Engineer: The target is a BolA family transcriptional regulator from Snodgrassella, possibly one domain of it: MTDIQTAIRTRLQPLAPQQLKLTDDSNLHIGHKGHRGGGHYRLLVVSDAFTGLSRLARHQKVYQLLEDLFRANNIHALSIKACTNSEYLIGNNSFYPLKES

The starting design is a 93-residue minibinder: GSDYDKYTPVPGEITLNGVPFEFEVLEKDGEKYATASAVSANGKSRYRINIEFDDKDDIASLFVQDPNGKLKQYKVRGEKKDNKWTFTLLKQV

Structure prediction before any mutation:
Amino acid sequence: MTDIQTAIRTRLQPLAPQQLKLTDDSNLHIGHKGHRGGGHYRLLVVSDAFTGLSRLARHQKVYQLLEDLFRANNIHALSIKACTNSEYLIGNNSFYPLKES
Amino acid sequence: GSDYDKYTPVPGEITLNGVPFEFEVLEKDGEKYATASAVSANGKSRYRINIEFDDKDDIASLFVQDPNGKLKQYKVRGEKKDNKWTFTLLKQV
């Protein structure tokens, strides 16, 4: 786990996530050759803090917690799947296909 | 995991309020998503996008973060032609 991935996980702890999966997708981008801890991430965060929140509100909450990492350009781009525990347990809900570890 | 490197990157683009975004749509077995960022002409302001496709059609949700961290959500339609995605804004949500 890179220093940036650790920083992301730490900043998301106020959500008390039941599950947090973070993947560095930087090697899948056209023309990419960076190894500076990546820059394109895919995030699954499962938390009851999202209860009653729209997709937009969930994204905003995540972005606010990661604001300093975005400002420092430690994250170039971030795919976010943000669901509650009940949504995660249901599986292939409207937000994320949940067939992985 | 073992399926990570099976995503196929496909070029994609959208222009929002005069700001062009060129990116890769990552595809796996019908599942698709995209993320990207672009910097304003003065090099100081970064916009970030996240595209999440619906299960049906090539209708997707586009989330745009402005340089102040504020988010907006749009509904967009994607069209894949000649192995390239082009997205058209439908409405702001």

What is the site like?

Analyst: The binder's sheet meets target strands around R42 and S79, helical residues including L28, H59 and Y63, and nearby loops. All structures and binding effects here are computed predictions, plausible but unmeasured.

Engineer: Binder E24 rests against target I30, and Q65 against target Y63. True or false: E24N+Q65L would cost some binding.

Analyst: False; predicted binding improves, and this mutant becomes the reference, the design we build on. N24 hydrogen-bonds to the target's L28 backbone, while L65 contacts target Y63 and F70. Leucine plausibly suits that aromatic patch, though either mutation could be responsible.

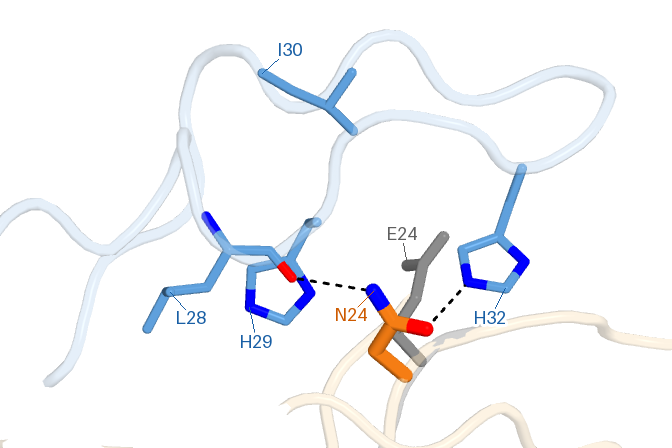
E24N beside target L28, H29, I30 and H32, with the old side chain gray, the new orange and the target blue. Here and below, any dashes link polar atoms that lie close in one sampled model; some don't hold up in repeat predictions, and the text doesn't count them.

Engineer: Binder L26 lies against target L28 and H29; R46 grazes target N73 and H76. How would you characterise the impact of L26V+R46G?

Analyst: The modelled bound state is destabilised. Neither smaller residue keeps steady contact, the binder shifts, and its N24 hydrogen bond disappears. Lost reach may explain it.

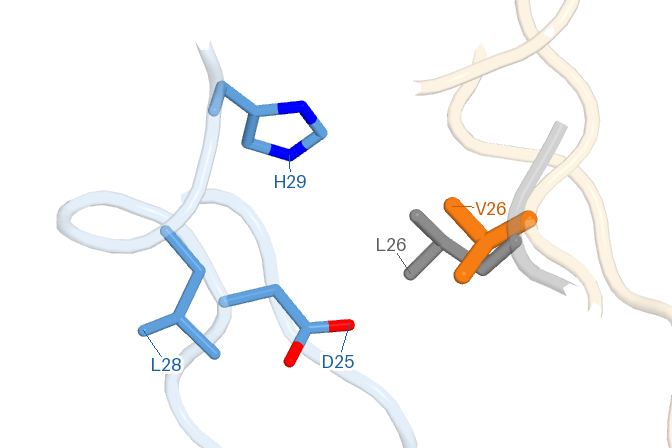
L26V near target D25, L28 and H29.

Engineer: Binder A36 brushes target A77, and N50 contacts target S79. Does A36W+N50S bring stronger binding than the reference?

Analyst: No, predicted binding weakens. W36 gains nothing, S50 only grazes target L78, and binder E52 loses its salt bridge to target R55. Serine may be too short, or tryptophan too bulky.

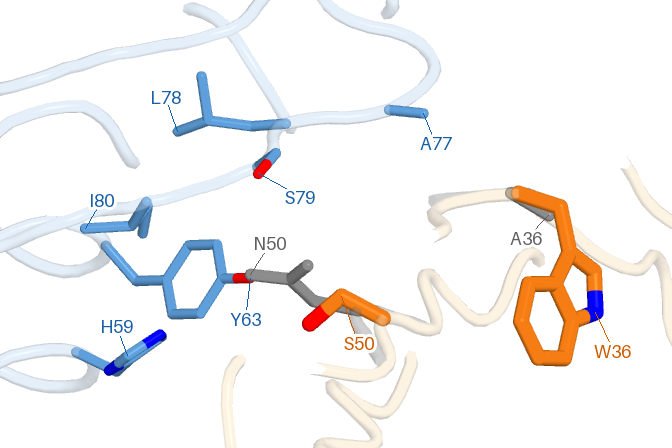
N50S and A36W with target H59, Y63 and A77 through I80.

Engineer: Binder F23 skims target H32; L71 nestles among target L56, H59, Q60 and Y63. Can you tell me whether F23E+L71F improves or worsens binding?

Analyst: It worsens predicted binding. F71 keeps leucine's partners, but E23 has none, and binder N24, Y33 and S37 lose contacts. Replacing hydrophobic F23 might unsettle the sheet, though neither mutation is isolated.

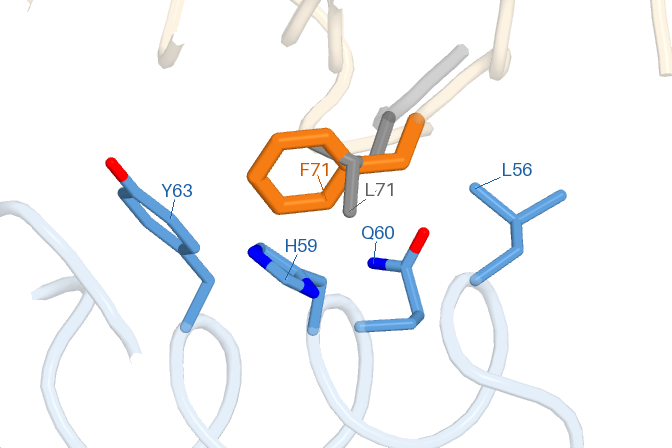
L71F among target L56, H59, Q60 and Y63.

Engineer: Binder D29 has no steady partner, and K72 hardly reaches target L56. True or false: D29A+K72M would cost binding.

Analyst: False; predicted binding is about the same, so the reference stays. Both positions remain peripheral, which probably explains the tolerance.

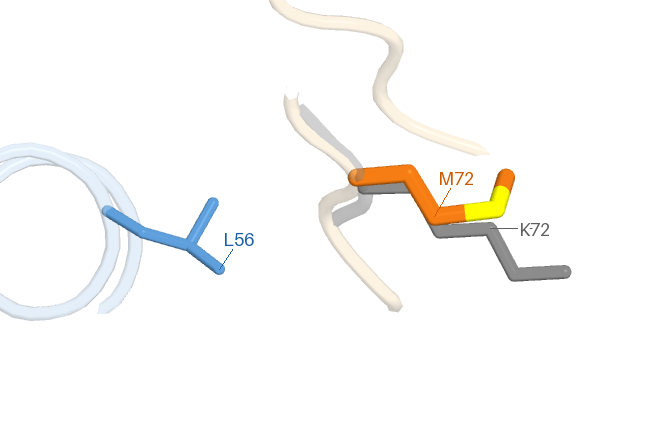
K72M beside target L56.

Engineer: Binder T35 contacts target A77 and L78; E52 salt-bridges target R55 and hydrogen-bonds to target H59. How does T35N+E52Q affect the bound state?

Analyst: It is predicted to be stabilised, and both mutations carry forward. N35 hydrogen-bonds to target H40, S79 and the Y41 backbone; Q52 to target R55 and the I80 backbone. Amides both donate and accept hydrogen bonds, which likely suits these strands.

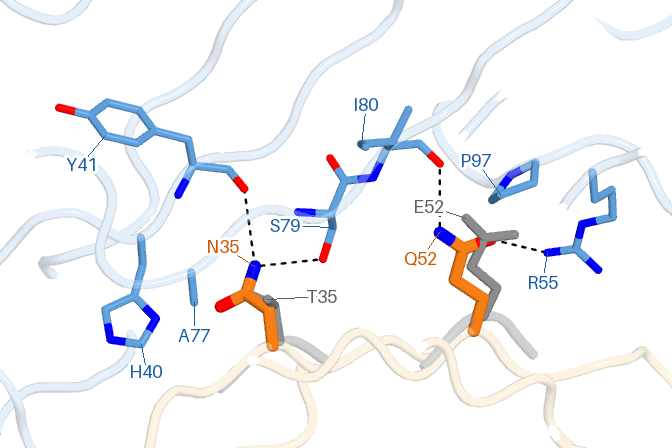
T35N+E52Q with target H40, Y41, R55, S79 and I80.

Engineer: Binder E22 grazes target H32 and K33; N50 now hydrogen-bonds to target S79. Does E22T+N50D bring stronger binding?

Analyst: Yes, far stronger in the prediction, making this the reference. T22 has no steady contact, while D50 keeps target S79 and adds a hydrogen bond to the I80 backbone. That may anchor the strand, although the mutations' contributions cannot be separated.

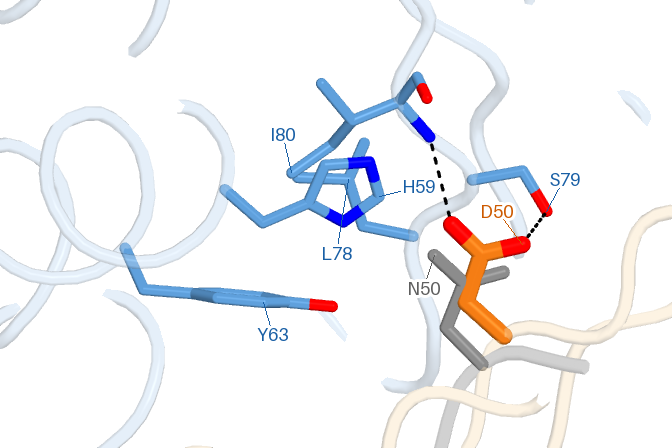
N50D near target H59, Y63, L78, S79 and I80.

Engineer: Binder L71 still meets target L56, H59, Q60 and Y63. Does L71Y improve or worsen binding?

Analyst: It improves computed binding and joins the reference. Y71 releases target L56 but keeps the others. A ring with a polar tip may suit this partly polar patch; the contacts alone don't explain the gain.

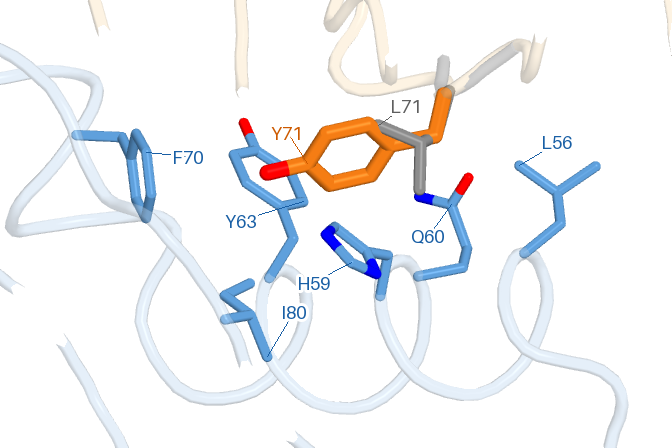
L71Y among target L56, H59, Q60 and Y63.

Engineer: Binder A36 brushes target H40 and A77; L65 sits against target Y63 and F70. True or false: A36S+L65F would cost binding.

Analyst: True, the predicted loss is large, and no reliable placement emerges. Phenylalanine might crowd the patch, but serine could also be at fault.

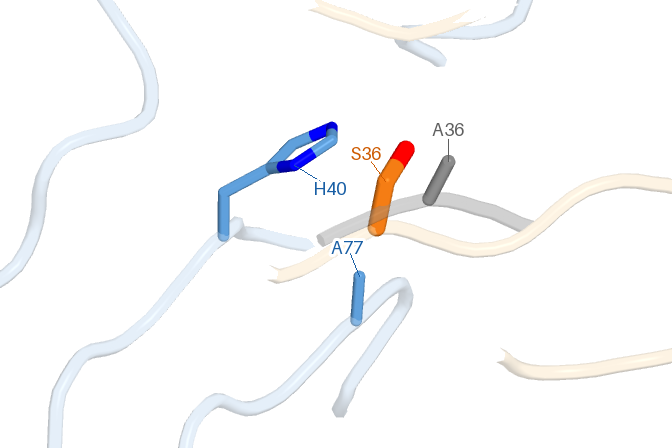
A36S overlaid on the reference pose, near target H40 and A77.

Engineer: Binder F23 skims target H32, while F63 presses against target R55 and H59. What does F23I+F63Y do to the bound state?

Analyst: The modelled complex is greatly destabilised, with no trustworthy arrangement. The added hydroxyl may not fit, or losing F23 may disturb the sheet.

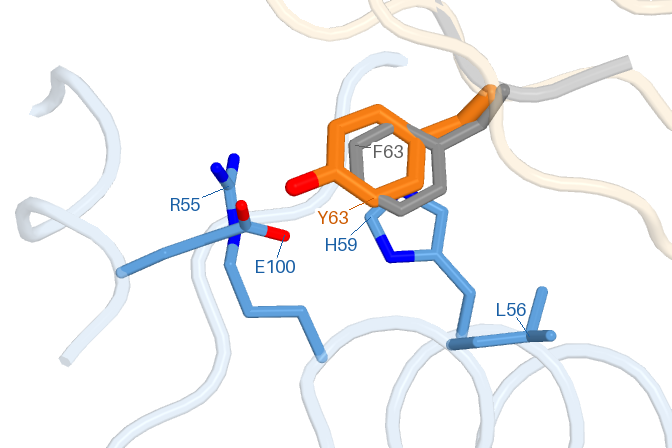
F63Y overlaid on the reference pose, near target R55, L56 and H59.

Engineer: Does F63E alone, replacing that ring against target R55 and H59, bring stronger binding?

Analyst: No, expected binding is far weaker, and the binder's position is uncertain. Although glutamate could pair with arginine, this spot apparently needs the ring's flat, nonpolar surface.

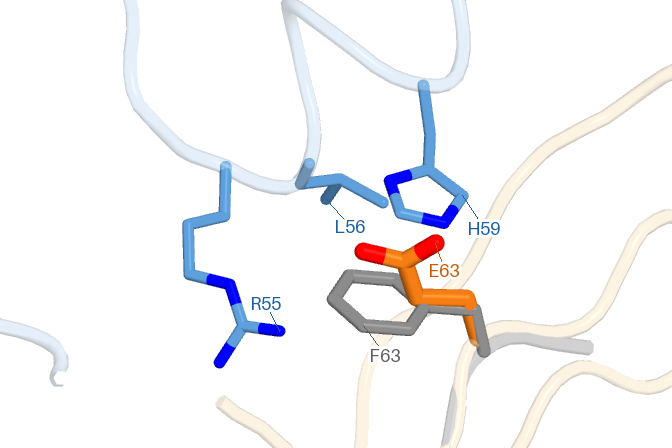
F63E overlaid on the reference pose, beside target R55, L56 and H59.

Engineer: Binder L65 covers target Y63 and F70. Can you tell me whether L65K improves or worsens binding?

Analyst: It greatly worsens predicted binding. The binder docks differently, leaving K65 without a steady partner. Burying a charge on that aromatic patch is probably too costly.

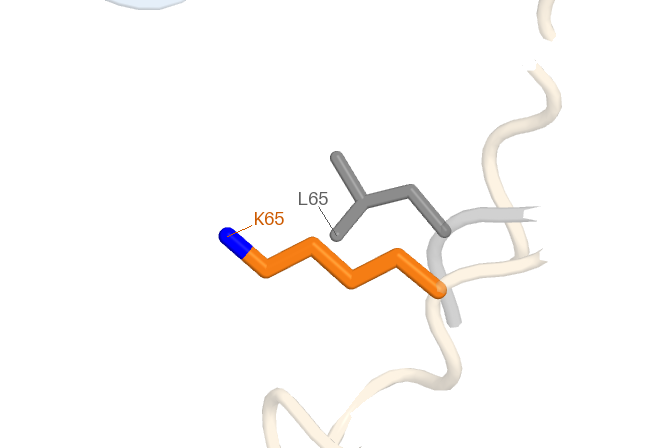
L65K, with the reference binder laid onto the mutant's pose.

Engineer: Binder Y33 hydrogen-bonds to target D25 and R42; F63 leans on target R55 and H59. True or false: Y33N+F63L would cost binding.

Analyst: True, much predicted binding is lost. In a different pose, N33 merely grazes target Y96 and L63 meets target L56. Both rings may help seat the binder.

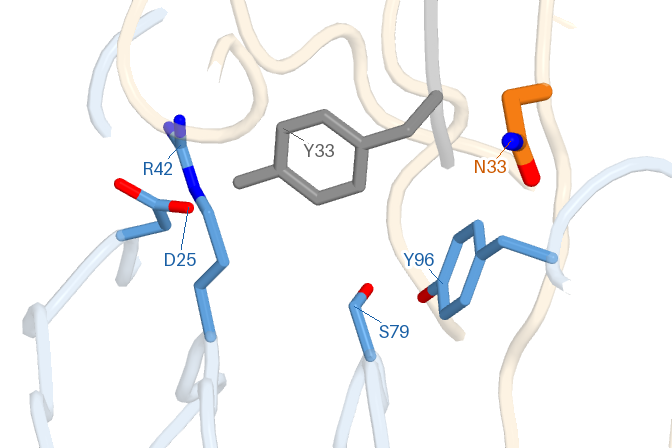
Y33N with target D25, R42, S79 and Y96.

Engineer: Binder K32 has no steady contact, and F63 has target R55 and H59. How would you characterise K32E+F63H?

Analyst: The computed bound state is severely destabilised, without a dependable pose. Histidine may be too polar here, though the charge reversal could contribute.

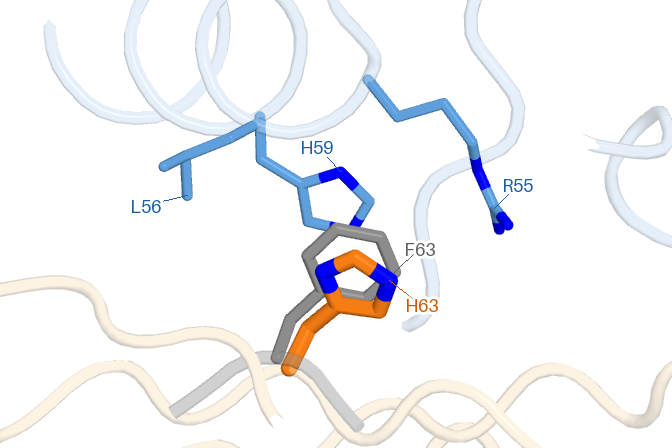
F63H overlaid on the reference pose, near target R55, L56 and H59.

Engineer: Binder R48 hydrogen-bonds to target N73 and the backbones of F70, I75 and H76; N68 brushes target R71. Does R48K+N68R bring stronger binding?

Analyst: No; predicted binding roughly matches the reference, which stays. K48 keeps those bonds except to target F70, and R68 has no steady partner. Another long, positive donor seems adequate.

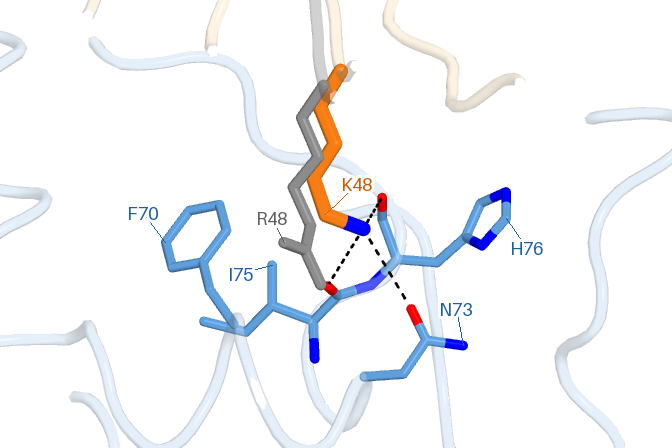
R48K beside target F70, N73, I75 and H76.

Engineer: Binder R48 holds that target loop, and L65 meets target Y63 and F70. Does R48G+L65V improve or worsen binding?

Analyst: It sharply worsens modelled binding. The pose changes, with G48 grazing target H59 and V65 meeting target Q60. Losing the loop's hydrogen bonds is a likely cause, perhaps alongside valine's shorter reach.

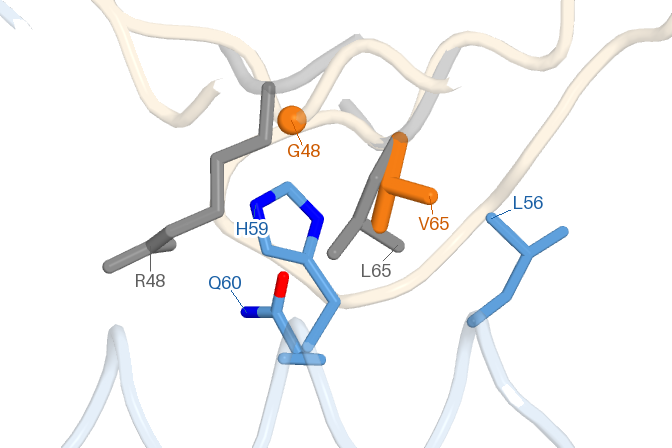
R48G+L65V near target L56, H59 and Q60, with the reference binder laid onto the mutant's pose.

Engineer: Binder R46 skims target N73 and H76; Y71 lies against target H59, Q60 and Y63. True or false: R46N+Y71H would cost binding.

Analyst: True, predicted binding falls steeply. N46 has no steady contact, H71 loses target H59, and the backbone hydrogen bonds from binder positions 69 and 71 to target Q60 vanish. The smaller ring may seat this strand poorly, though R46N could share the blame.

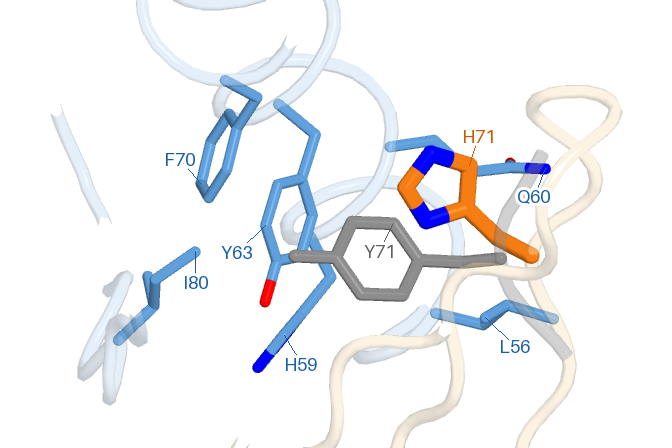
Y71H among target L56, H59, Q60 and Y63.

Engineer: Which design comes out best overall?

Analyst: The one carrying E22T+E24N+T35N+N50D+E52Q+Q65L+L71Y, predicted to bind far better than the start, with a confidently modelled interface: GSDYDKYTPVPGEITLNGVPFTFNVLEKDGEKYANASAVSANGKSRYRIDIQFDDKDDIASLFVLDPNGKYKQYKVRGEKKDNKWTFTLLKQV

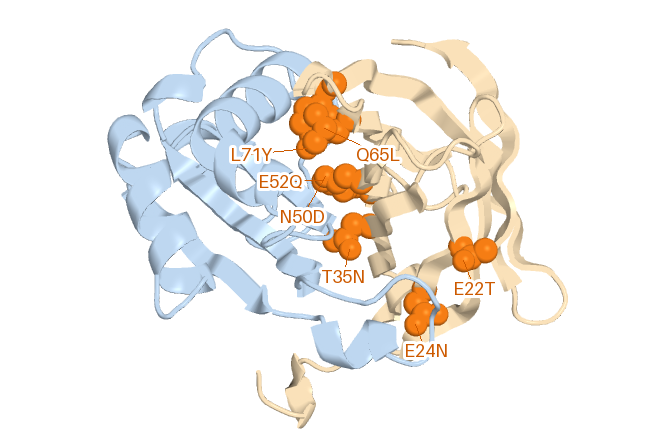
The final complex, with the target pale blue, the binder pale orange and mutated side chains as orange spheres.

Engineer: What does this target want from a binder?

Analyst: The predictions favor hydrophobic and aromatic packing on its helical face: binder F63 against target R55 and H59, L65 against target Y63 and F70, and Y71 against target H59, Q60 and Y63. Along the target's strands they favor hydrogen-bonding side chains, namely binder N35, D50 and Q52, each reaching target backbone.

The target loop around N73 appears to want a long, positive donor at binder position 48, arginine or lysine. Binder Y33 bridges target D25 and R42, while binder N24 and L26 supply a hydrogen bond and packing around target L28.

The predictions argue most directly against glutamate at binder position 63 and lysine at 65. Paired mutations also caution against other replacements at those positions, replacing F23 or R46, removing the R48 side chain, and shrinking L26, Y33 or Y71.